# Reshaping a minibinder for a Spongiibacter TIGR02647 protein

The starting design is a 92-residue helical minibinder that lies against its target mainly through its second and fourth helices. That target is a TIGR02647 family protein from Spongiibacter sp. IMCC21906, possibly a single domain of it.

Target sequence: MRLQHEILEELRLLAQFNPDSTLEGIKVHHTAEASMVEASERLYAKGMVSQPDGGYLTLRGQEAVQHLDNVLSLLDCAIAHH

Starting binder: SAAAAAAAARILRRALKHYRGDEEELVEVLAEAARIRGRRRGAEELFNFEGEEDLSPEDMRRFLRHLRRLFRLLGVDELPPAARRMYARYFQ

Co-folded model of the target and the binder:
């Protein structure tokens, strides 16, 4: 059908990680929104985070977060620089 | 801001017109990501679109490359044929 809500929820969670630090992690508590709990579990299943409830980024997760940061930087740069 | 989000949506719609996903939700996700990034860096002007400038061809290639790799890491399958042709157009 399309790039679905599930992928976009995974992006929302990835956006919480700091692209400039490998020492920071997150935890998605079981009382969080169901969509975030499930997104965290999917990211773990995809090898992006170290724990089903988040933890630290793996190398694959760090790569994803860096691509996200580059996307945002290009949009910001397109406005600011010419 | 709403103006910055609208401009980002225009750029994203052009870049993503061949994806069959929700462009508006993707724009909202990227706008929130930008706010988190800005708070972390002590800046508030990410997506500060003064005009309606498109990305240069070079910047569009970089944007599409990063976006495609991000979605591949998340398990998104091959691009639709039309999007594949656009991607090939920007990459030699």

Binder helix 2 sets Leu26, Val29, Leu30 and Ala33 against a hydrophobic patch formed by target Leu8, Leu11, Val71 and Leu72, while its Arg37 and Arg41 pair with target aspartates. Helix 4 brings Phe63, Leu70, Phe71 and Leu74 onto a nonpolar stretch that includes target Ile7, Leu11, Leu68 and Leu75. Its His66 hydrogen-bonds to target His67.

All structures and effects here come from comparing computer predictions, and none has been measured. Each design is made from, and compared with, the best one so far, called the parent. Changes always refer to binder residues.

## Design 1

What does Leu55→Tyr + Leu70→Val do to the starting design?

Computed binding is essentially unchanged, so the parent stays. In its loop, Tyr55 rests on target Ala78 as the leucine did. On helix 4, the shorter Val70 gives up target Leu11 and Ala64, keeps Leu68 and picks up His67. The pair may simply exchange equivalent contacts, or have effects that cancel.

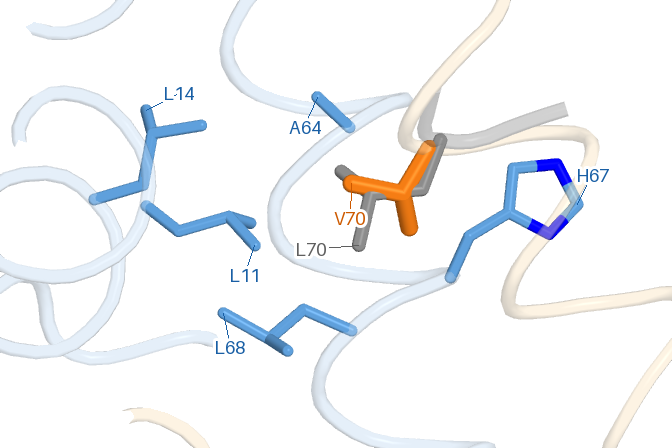
Leu70→Val, with the old side chain in gray, the new one in orange, and target Leu11, Leu14, Ala64, His67 and Leu68 in blue. Throughout, dashed lines are the polar contacts of just the one model drawn; a bond that most other predictions lack is treated as absent in the text.

## Design 2

How does helix 4 respond to Phe63→Tyr + His66→Tyr?

The modelled interaction gets much weaker, and the binder can no longer be placed reliably. In the parent, Phe63 covers target Val71 and Leu75, while His66 hydrogen-bonds to target His67 and leans on Asn70. A hydroxyl on that greasy patch, or a larger ring replacing the histidine, could each be responsible.

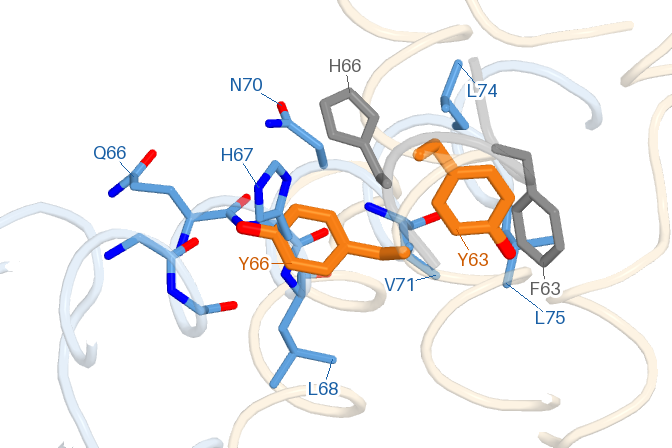
Phe63→Tyr + His66→Tyr laid onto the parent's pose, near target His67, Asn70, Val71 and Leu75.

## Design 3

What follows from Leu12→Val + Tyr19→Val, in helix 1 and a nearby loop?

This is a better predicted binder and becomes the parent. Neither original residue has a steady contact with the target. Afterward Val12 only grazes target Leu75, Val19 still has no partner, and binder Glu25 settles more closely against target His5. These contacts do little to explain the gain, which may be an indirect effect on how the binder's helices sit.

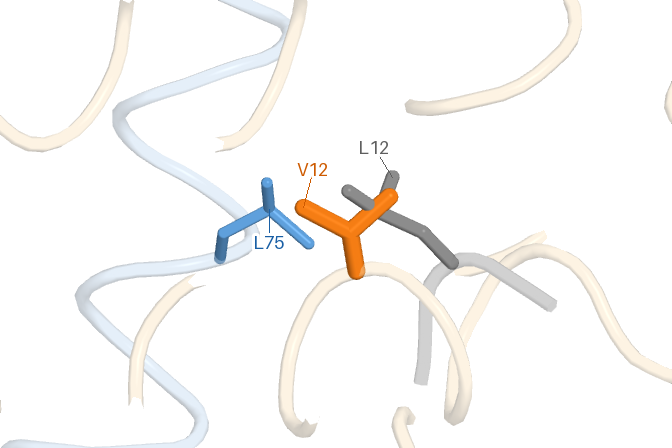
Leu12→Val beside target Leu75, with the old binder laid onto the new pose.

## Design 4

How does Arg40→Glu + Phe71→Tyr + Leu74→Met fare?

Computed binding goes down. On helix 2, Arg40 hydrogen-bonds to the backbone of target Gln16 and Phe17; glutamate has no such donor groups and loses touch. On helix 4, Tyr71 merely brushes target Leu8, where phenylalanine lay against Ile7 and Leu11. Met74 extends its reach to target Glu10 and Leu14, but that apparently cannot offset these losses and the broken salt bridge from binder Arg37 to target Asp76.

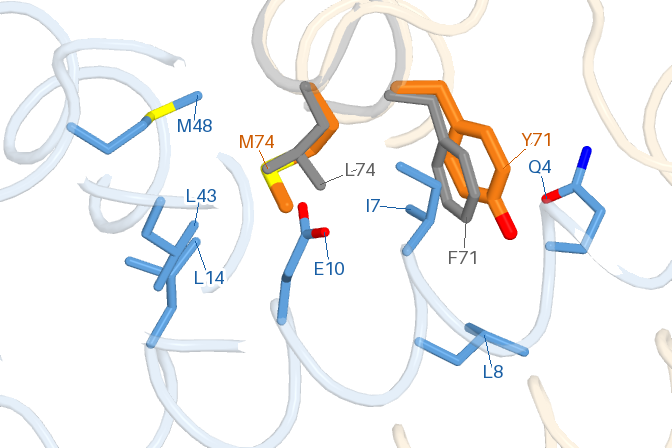
Phe71→Tyr + Leu74→Met among target Ile7, Leu8, Glu10, Leu14 and Met48.

## Design 5

What is the effect of Glu23→Asp + Phe49→Glu + Leu55→Tyr?

The calculation disfavors it. Loop position 23 and helix 3 position 49 have no steady target partner before or after, while residue 55 moves from target Leu74 to Ala78. The whole pose shifts, separating binder Ile11 from target Leu75 and binder Glu25 from target His5. New contacts along helix 2 seem not to compensate.

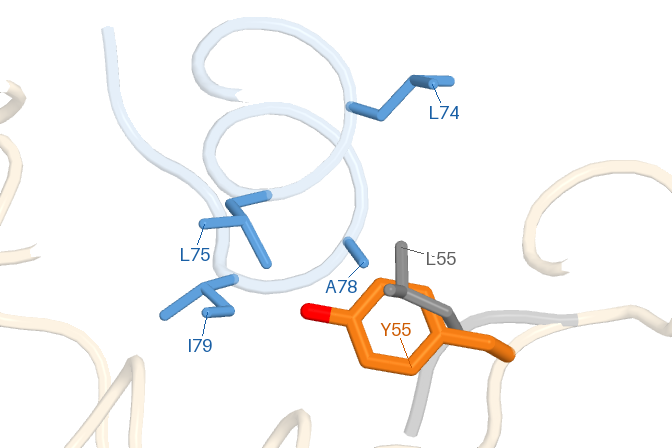
Leu55→Tyr near target Leu74, Leu75, Ala78 and Ile79.

## Design 6

What happens with Ala34→Leu in helix 2 + Arg69→Pro in helix 4?

The result is a poorer predicted binder. Leu34 reaches target Leu72, Leu75 and Asp76, where alanine scarcely met Leu72, and Pro69 still adjoins target His67 as the arginine did. The contacts therefore suggest no loss. Proline is the likelier cause, since it lacks the backbone NH needed to continue a helix, though it is not tested alone.

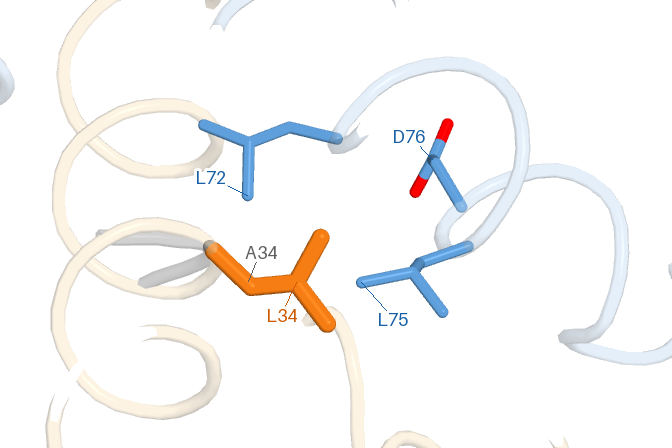
Ala34→Leu facing target Leu72, Leu75 and Asp76.

## Design 7

What does Phe49→Glu + Leu55→Tyr do when Glu23 is left alone?

The modelled interaction gets weaker, so the decline in design 5 does not require Asp23. Position 49 remains clear of the target, and residue 55 trades target Leu74 for Leu75. Tyrosine may fit this edge less well than leucine, but design 1 carried it without a net cost, so the cause is uncertain.

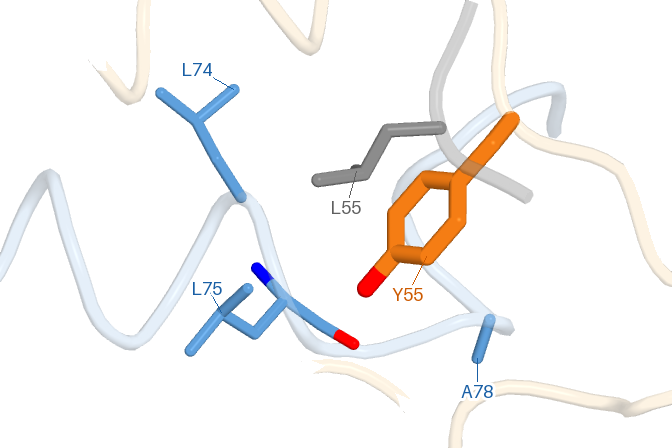
Leu55→Tyr beside target Leu74, Leu75 and Ala78.

## Design 8

How does the binder take Val29→Ala + Arg69→Pro?

Computed binding drops sharply. Val29, on helix 2, fits among target Leu8, Leu11 and Arg12, whereas alanine reaches only Leu8. Nearby binder Glu25 also draws back from target His5. Pro69 stays next to target His67, so a plausible reading is an underfilled hydrophobic site on one helix added to a strained backbone on the other.

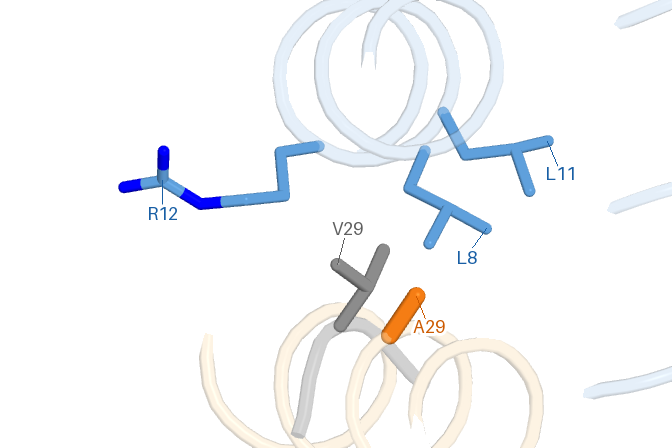
Val29→Ala opposite target Leu8, Leu11 and Arg12.

## Design 9

What comes of Leu26→Tyr in helix 2 + Phe71→Ala in helix 4?

The pair is predicted to be very harmful. Leu26 lies against target Leu8 and Phe71 against target Ile7 and Leu11, and neither replacement holds a steady contact. Removing the ring probably leaves a hollow, while tyrosine is a bulky, partly polar substitute for leucine. Both changes uncover the same nonpolar face of the target, so their shares cannot be separated.

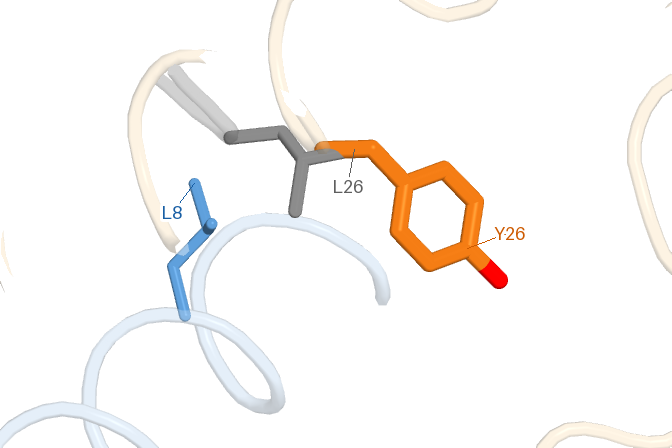
Leu26→Tyr next to target Leu8.

## Design 10

What does helix 4 make of Asp59→Ala + Leu67→Ser?

This is a far poorer predicted binder. Asp59 rests against target Leu74 and Leu67 against target Val71, and both smaller replacements only skim those partners. The pose shifts, and binder Arg37 loses its salt bridge to target Asp76. Serine is a poor chemical match for valine, which suggests that lost hydrophobic support accounts for part of the drop.

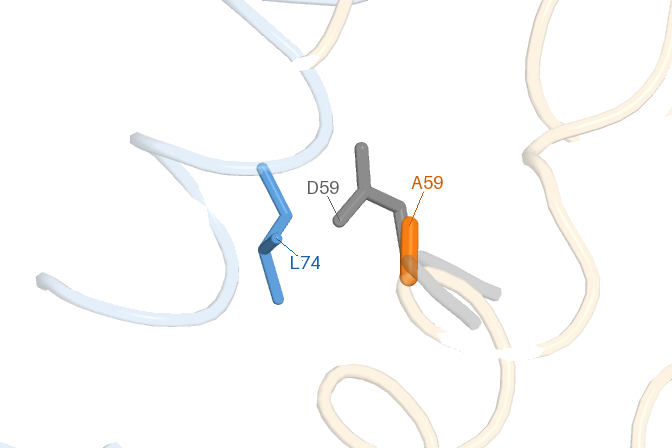
Asp59→Ala next to target Leu74.

## Design 11

How do Ala34→Leu + Phe49→Glu + Leu70→Val work together?

Computed binding goes up, and this design becomes the parent. Leu34 covers target Leu72 and Leu75, a nonpolar surface that alanine was too short to fill. Glu49 only just reaches target His82. Val70 moves off target Leu11 and Ala64 to sit by His67 and Leu68, while binder Phe71 gains target Leu8 and binder Leu74 gains target Leu14. A few helix 2 contacts fade, including binder Leu26 with target Leu8.

Better hydrophobic filling is a reasonable explanation, but no single change earns the credit. Each has already appeared in a design that brought no improvement, so the combination matters.

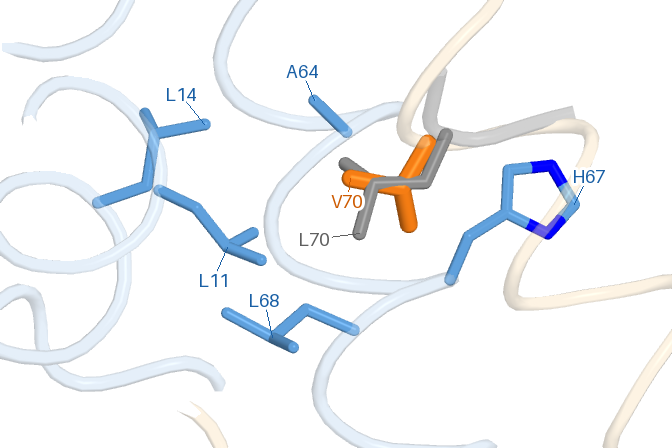
Leu70→Val among target Leu11, Leu14, Ala64, His67 and Leu68.

## Design 12

Where does Ala15→Gly + Leu55→Gln lead?

It is disfavored by the calculation. Position 15, in helix 1, grazes target Leu75 either way. Gln55 improves on leucine's faint contacts, hydrogen-bonding to the backbone of target Leu74 and resting on Ala78. However, binder Glu53 loses its backbone hydrogen bond to target Ala78, and binder Phe47 and Phe71 part from target Ile79 and Leu11, respectively. The new bond seems to come at the expense of existing contacts, and glycine may also loosen the helix.

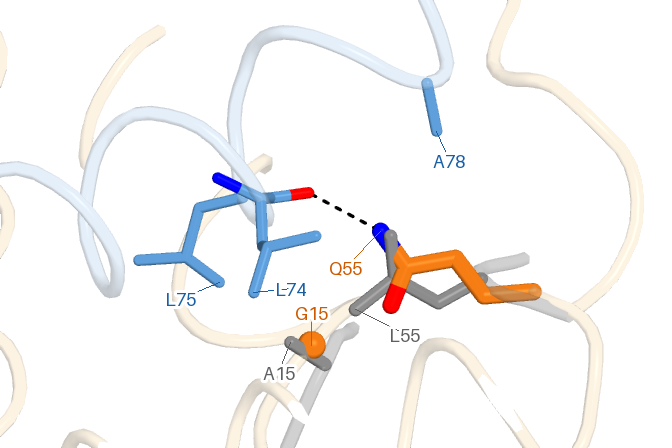
Ala15→Gly + Leu55→Gln near target Leu74, Leu75 and Ala78.

## Design 13

What is the outcome of Glu25→Lys in helix 2 + His66→Val in helix 4?

The modelled interaction weakens greatly, leaving no dependable placement. Glu25 sits near the like charge of target Glu9, so lysine might look attractive. Yet the glutamate also hydrogen-bonds to target His5 and lies against Leu8. Valine, meanwhile, cannot reproduce the hydrogen bond from His66 to target His67. Losing either histidine pairing could explain the result.

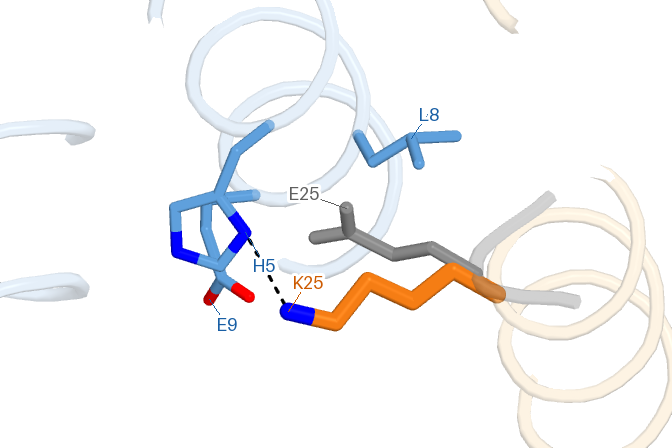
Glu25→Lys near target His5, Leu8 and Glu9.

## Design 14

How does the interface respond to Val29→Leu + Leu67→Met?

The pair is predicted to be harmful. Leu29 keeps target Leu8, Leu11 and Arg12, and Met67 keeps target Val71, so the longer side chains find no new partners. Around them, binder Glu32 slips off target Arg12 and binder Phe63 off target Leu74. With designs 8 and 10, this suggests that the original residues are already about the right size.

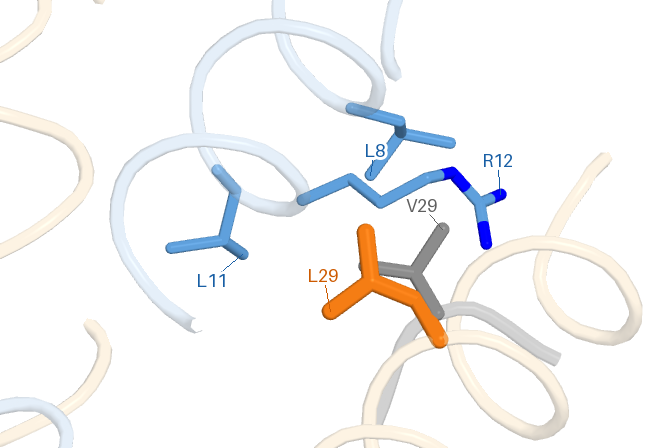
Val29→Leu opposite target Leu8, Leu11 and Arg12.

## Design 15

What do the loop changes Glu50→Lys + Gly51→Ala produce?

They are predicted to be harmless but no help, and the parent is retained. Lys50 lies along target Ile79 and Ala80, where glutamate only brushed Ala80 and His82. Ala51, like glycine, makes glancing contact around target Ala78 and Ile79. Tolerance of a charge reversal suggests that this rim by the target's tail contributes little.

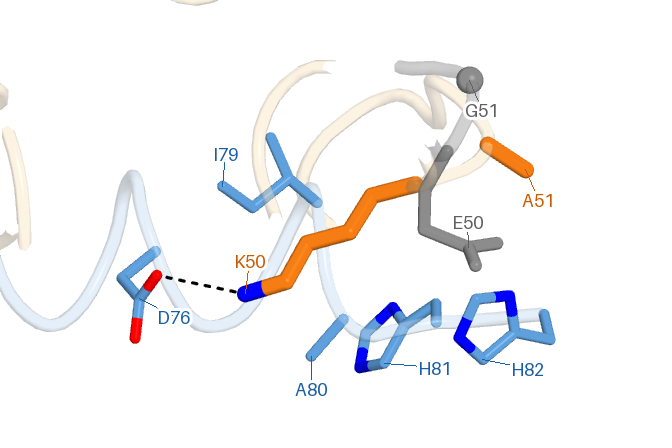
Glu50→Lys + Gly51→Ala beside target Ile79, Ala80, His81 and His82.

## Design 16

What results from Ile36→Val in helix 2 + Leu74→Val in helix 4?

Computed binding falls. Val36 sits a little more firmly on target Gln16 than isoleucine did. Val74 keeps target Ile7 and the backbone hydrogen bond to target Lys46, but exchanges hydrophobic Leu14 for charged Glu10, a less suitable neighbor. That swap may contribute, as may the separation of binder Glu32 from target Arg12.

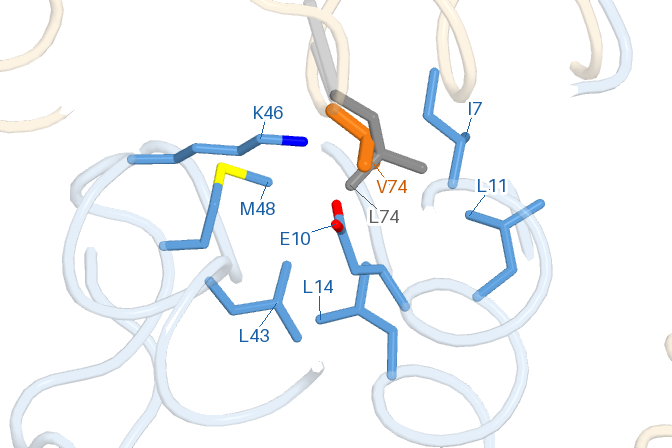
Leu74→Val among target Ile7, Glu10, Leu11, Leu14 and Lys46.

## Design 17

How does Phe63→Tyr + His66→Gly compare with the parent?

The calculation strongly disfavors it and finds no trustworthy arrangement of the complex. The parent's Phe63 spans target Val71, Leu74 and Leu75, and glycine removes the side chain that meets target His67 and Asn70. Tyrosine, valine and glycine at 66 have now all accompanied this outcome. That points to the histidine itself, although a second change was present each time.

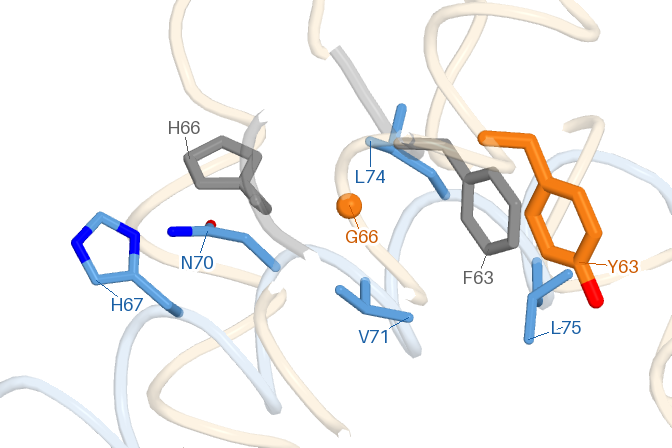
Phe63→Tyr + His66→Gly laid onto the parent's pose, near target His67, Asn70, Val71, Leu74 and Leu75.

## Design 18

What happens with Leu34→Ile in helix 2 + Pro81→Phe in helix 5?

The design is a poorer predicted binder. Isoleucine, branching closer to the backbone, retains target Leu75 but misses Leu72. Phe81 finds no steady partner, whereas proline lightly met target Gln4. Binder Glu32 also loses its salt bridge with target Arg12. Shape, as well as hydrophobicity, may matter at position 34.

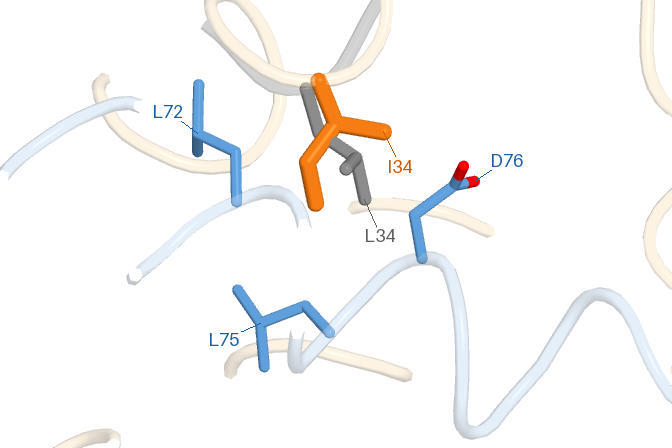
Leu34→Ile facing target Leu72, Leu75 and Asp76.

## Design 19

What is the effect of Val12→Ile + Glu25→Asp + Arg72→Asn?

The modelled interaction gets weaker. Positions 12 and 72 remain marginal, skimming target Leu75 and Arg60, respectively. The clearest difference is at 25, where aspartate keeps the charge but, being one carbon shorter, loses the hydrogen bond to target His5 and only grazes Leu8. Reach seems important here, though binder Glu53, Phe63 and Phe71 lose contacts too.

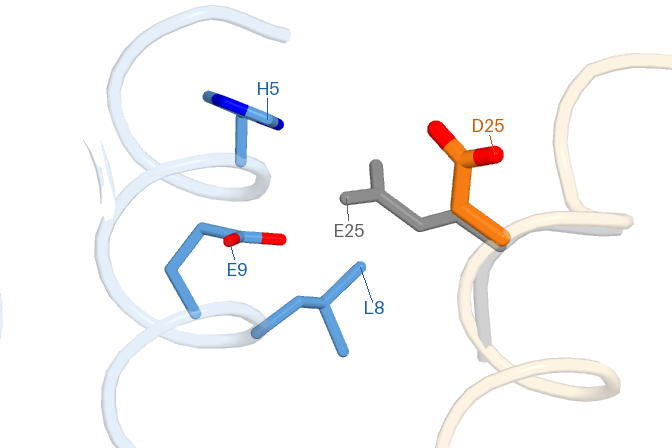
Glu25→Asp near target His5, Leu8 and Glu9.

## The best design and what the target wants

Design 11 is the best overall, a far better predicted binder than the start, with a confidently modelled interface. It carries Leu12→Val + Tyr19→Val from design 3, together with Ala34→Leu + Phe49→Glu + Leu70→Val.

Final binder: SAAAAAAAARIVRRALKHVRGDEEELVEVLAEALRIRGRRRGAEELFNEEGEEDLSPEDMRRFLRHLRRVFRLLGVDELPPAARRMYARYFQ

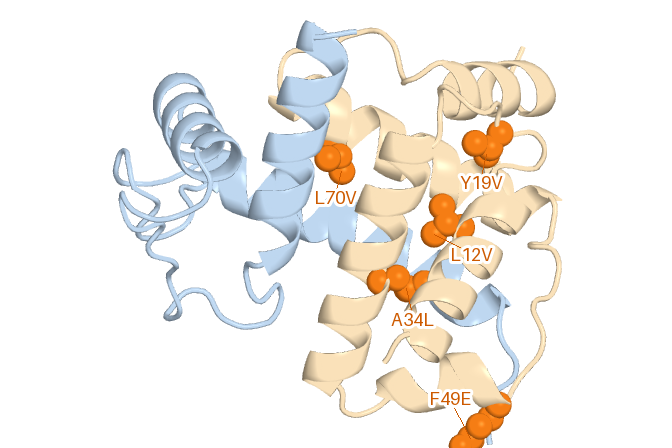
The final complex, with the target in pale blue, the binder in pale orange and side chains that differ from the start as orange spheres.

Because changes always came in groups, preferences at single positions are inferences. The predictions favor close-fitting nonpolar side chains on binder helices 2 and 4. Val29, Phe71 and Leu74 cover the target face formed by Ile7, Leu8, Leu11 and Leu14. Leu34, Phe63, Leu67 and Val70 cover the target stretch from Leu68 to Leu75.

Around that core, the predictions favor polar side chains with the right reach: His66 for target His67, Glu25 for target His5, Glu32 for target Arg12, Arg37 for target Asp69 and Asp76, and Arg40 for the backbone of target Gln16. Loop positions 50 and 51 appear more permissive.

The calculations argue against replacing His66, shortening or reversing the charge of Glu25, shrinking or lengthening Val29, Leu67 and Leu74, and putting proline at 69. They also disfavor designs with tyrosine at 26, 63 or 71, or alanine at 71. An added contact is expected to help only if the surrounding hydrophobic fit and polar pairings largely survive it.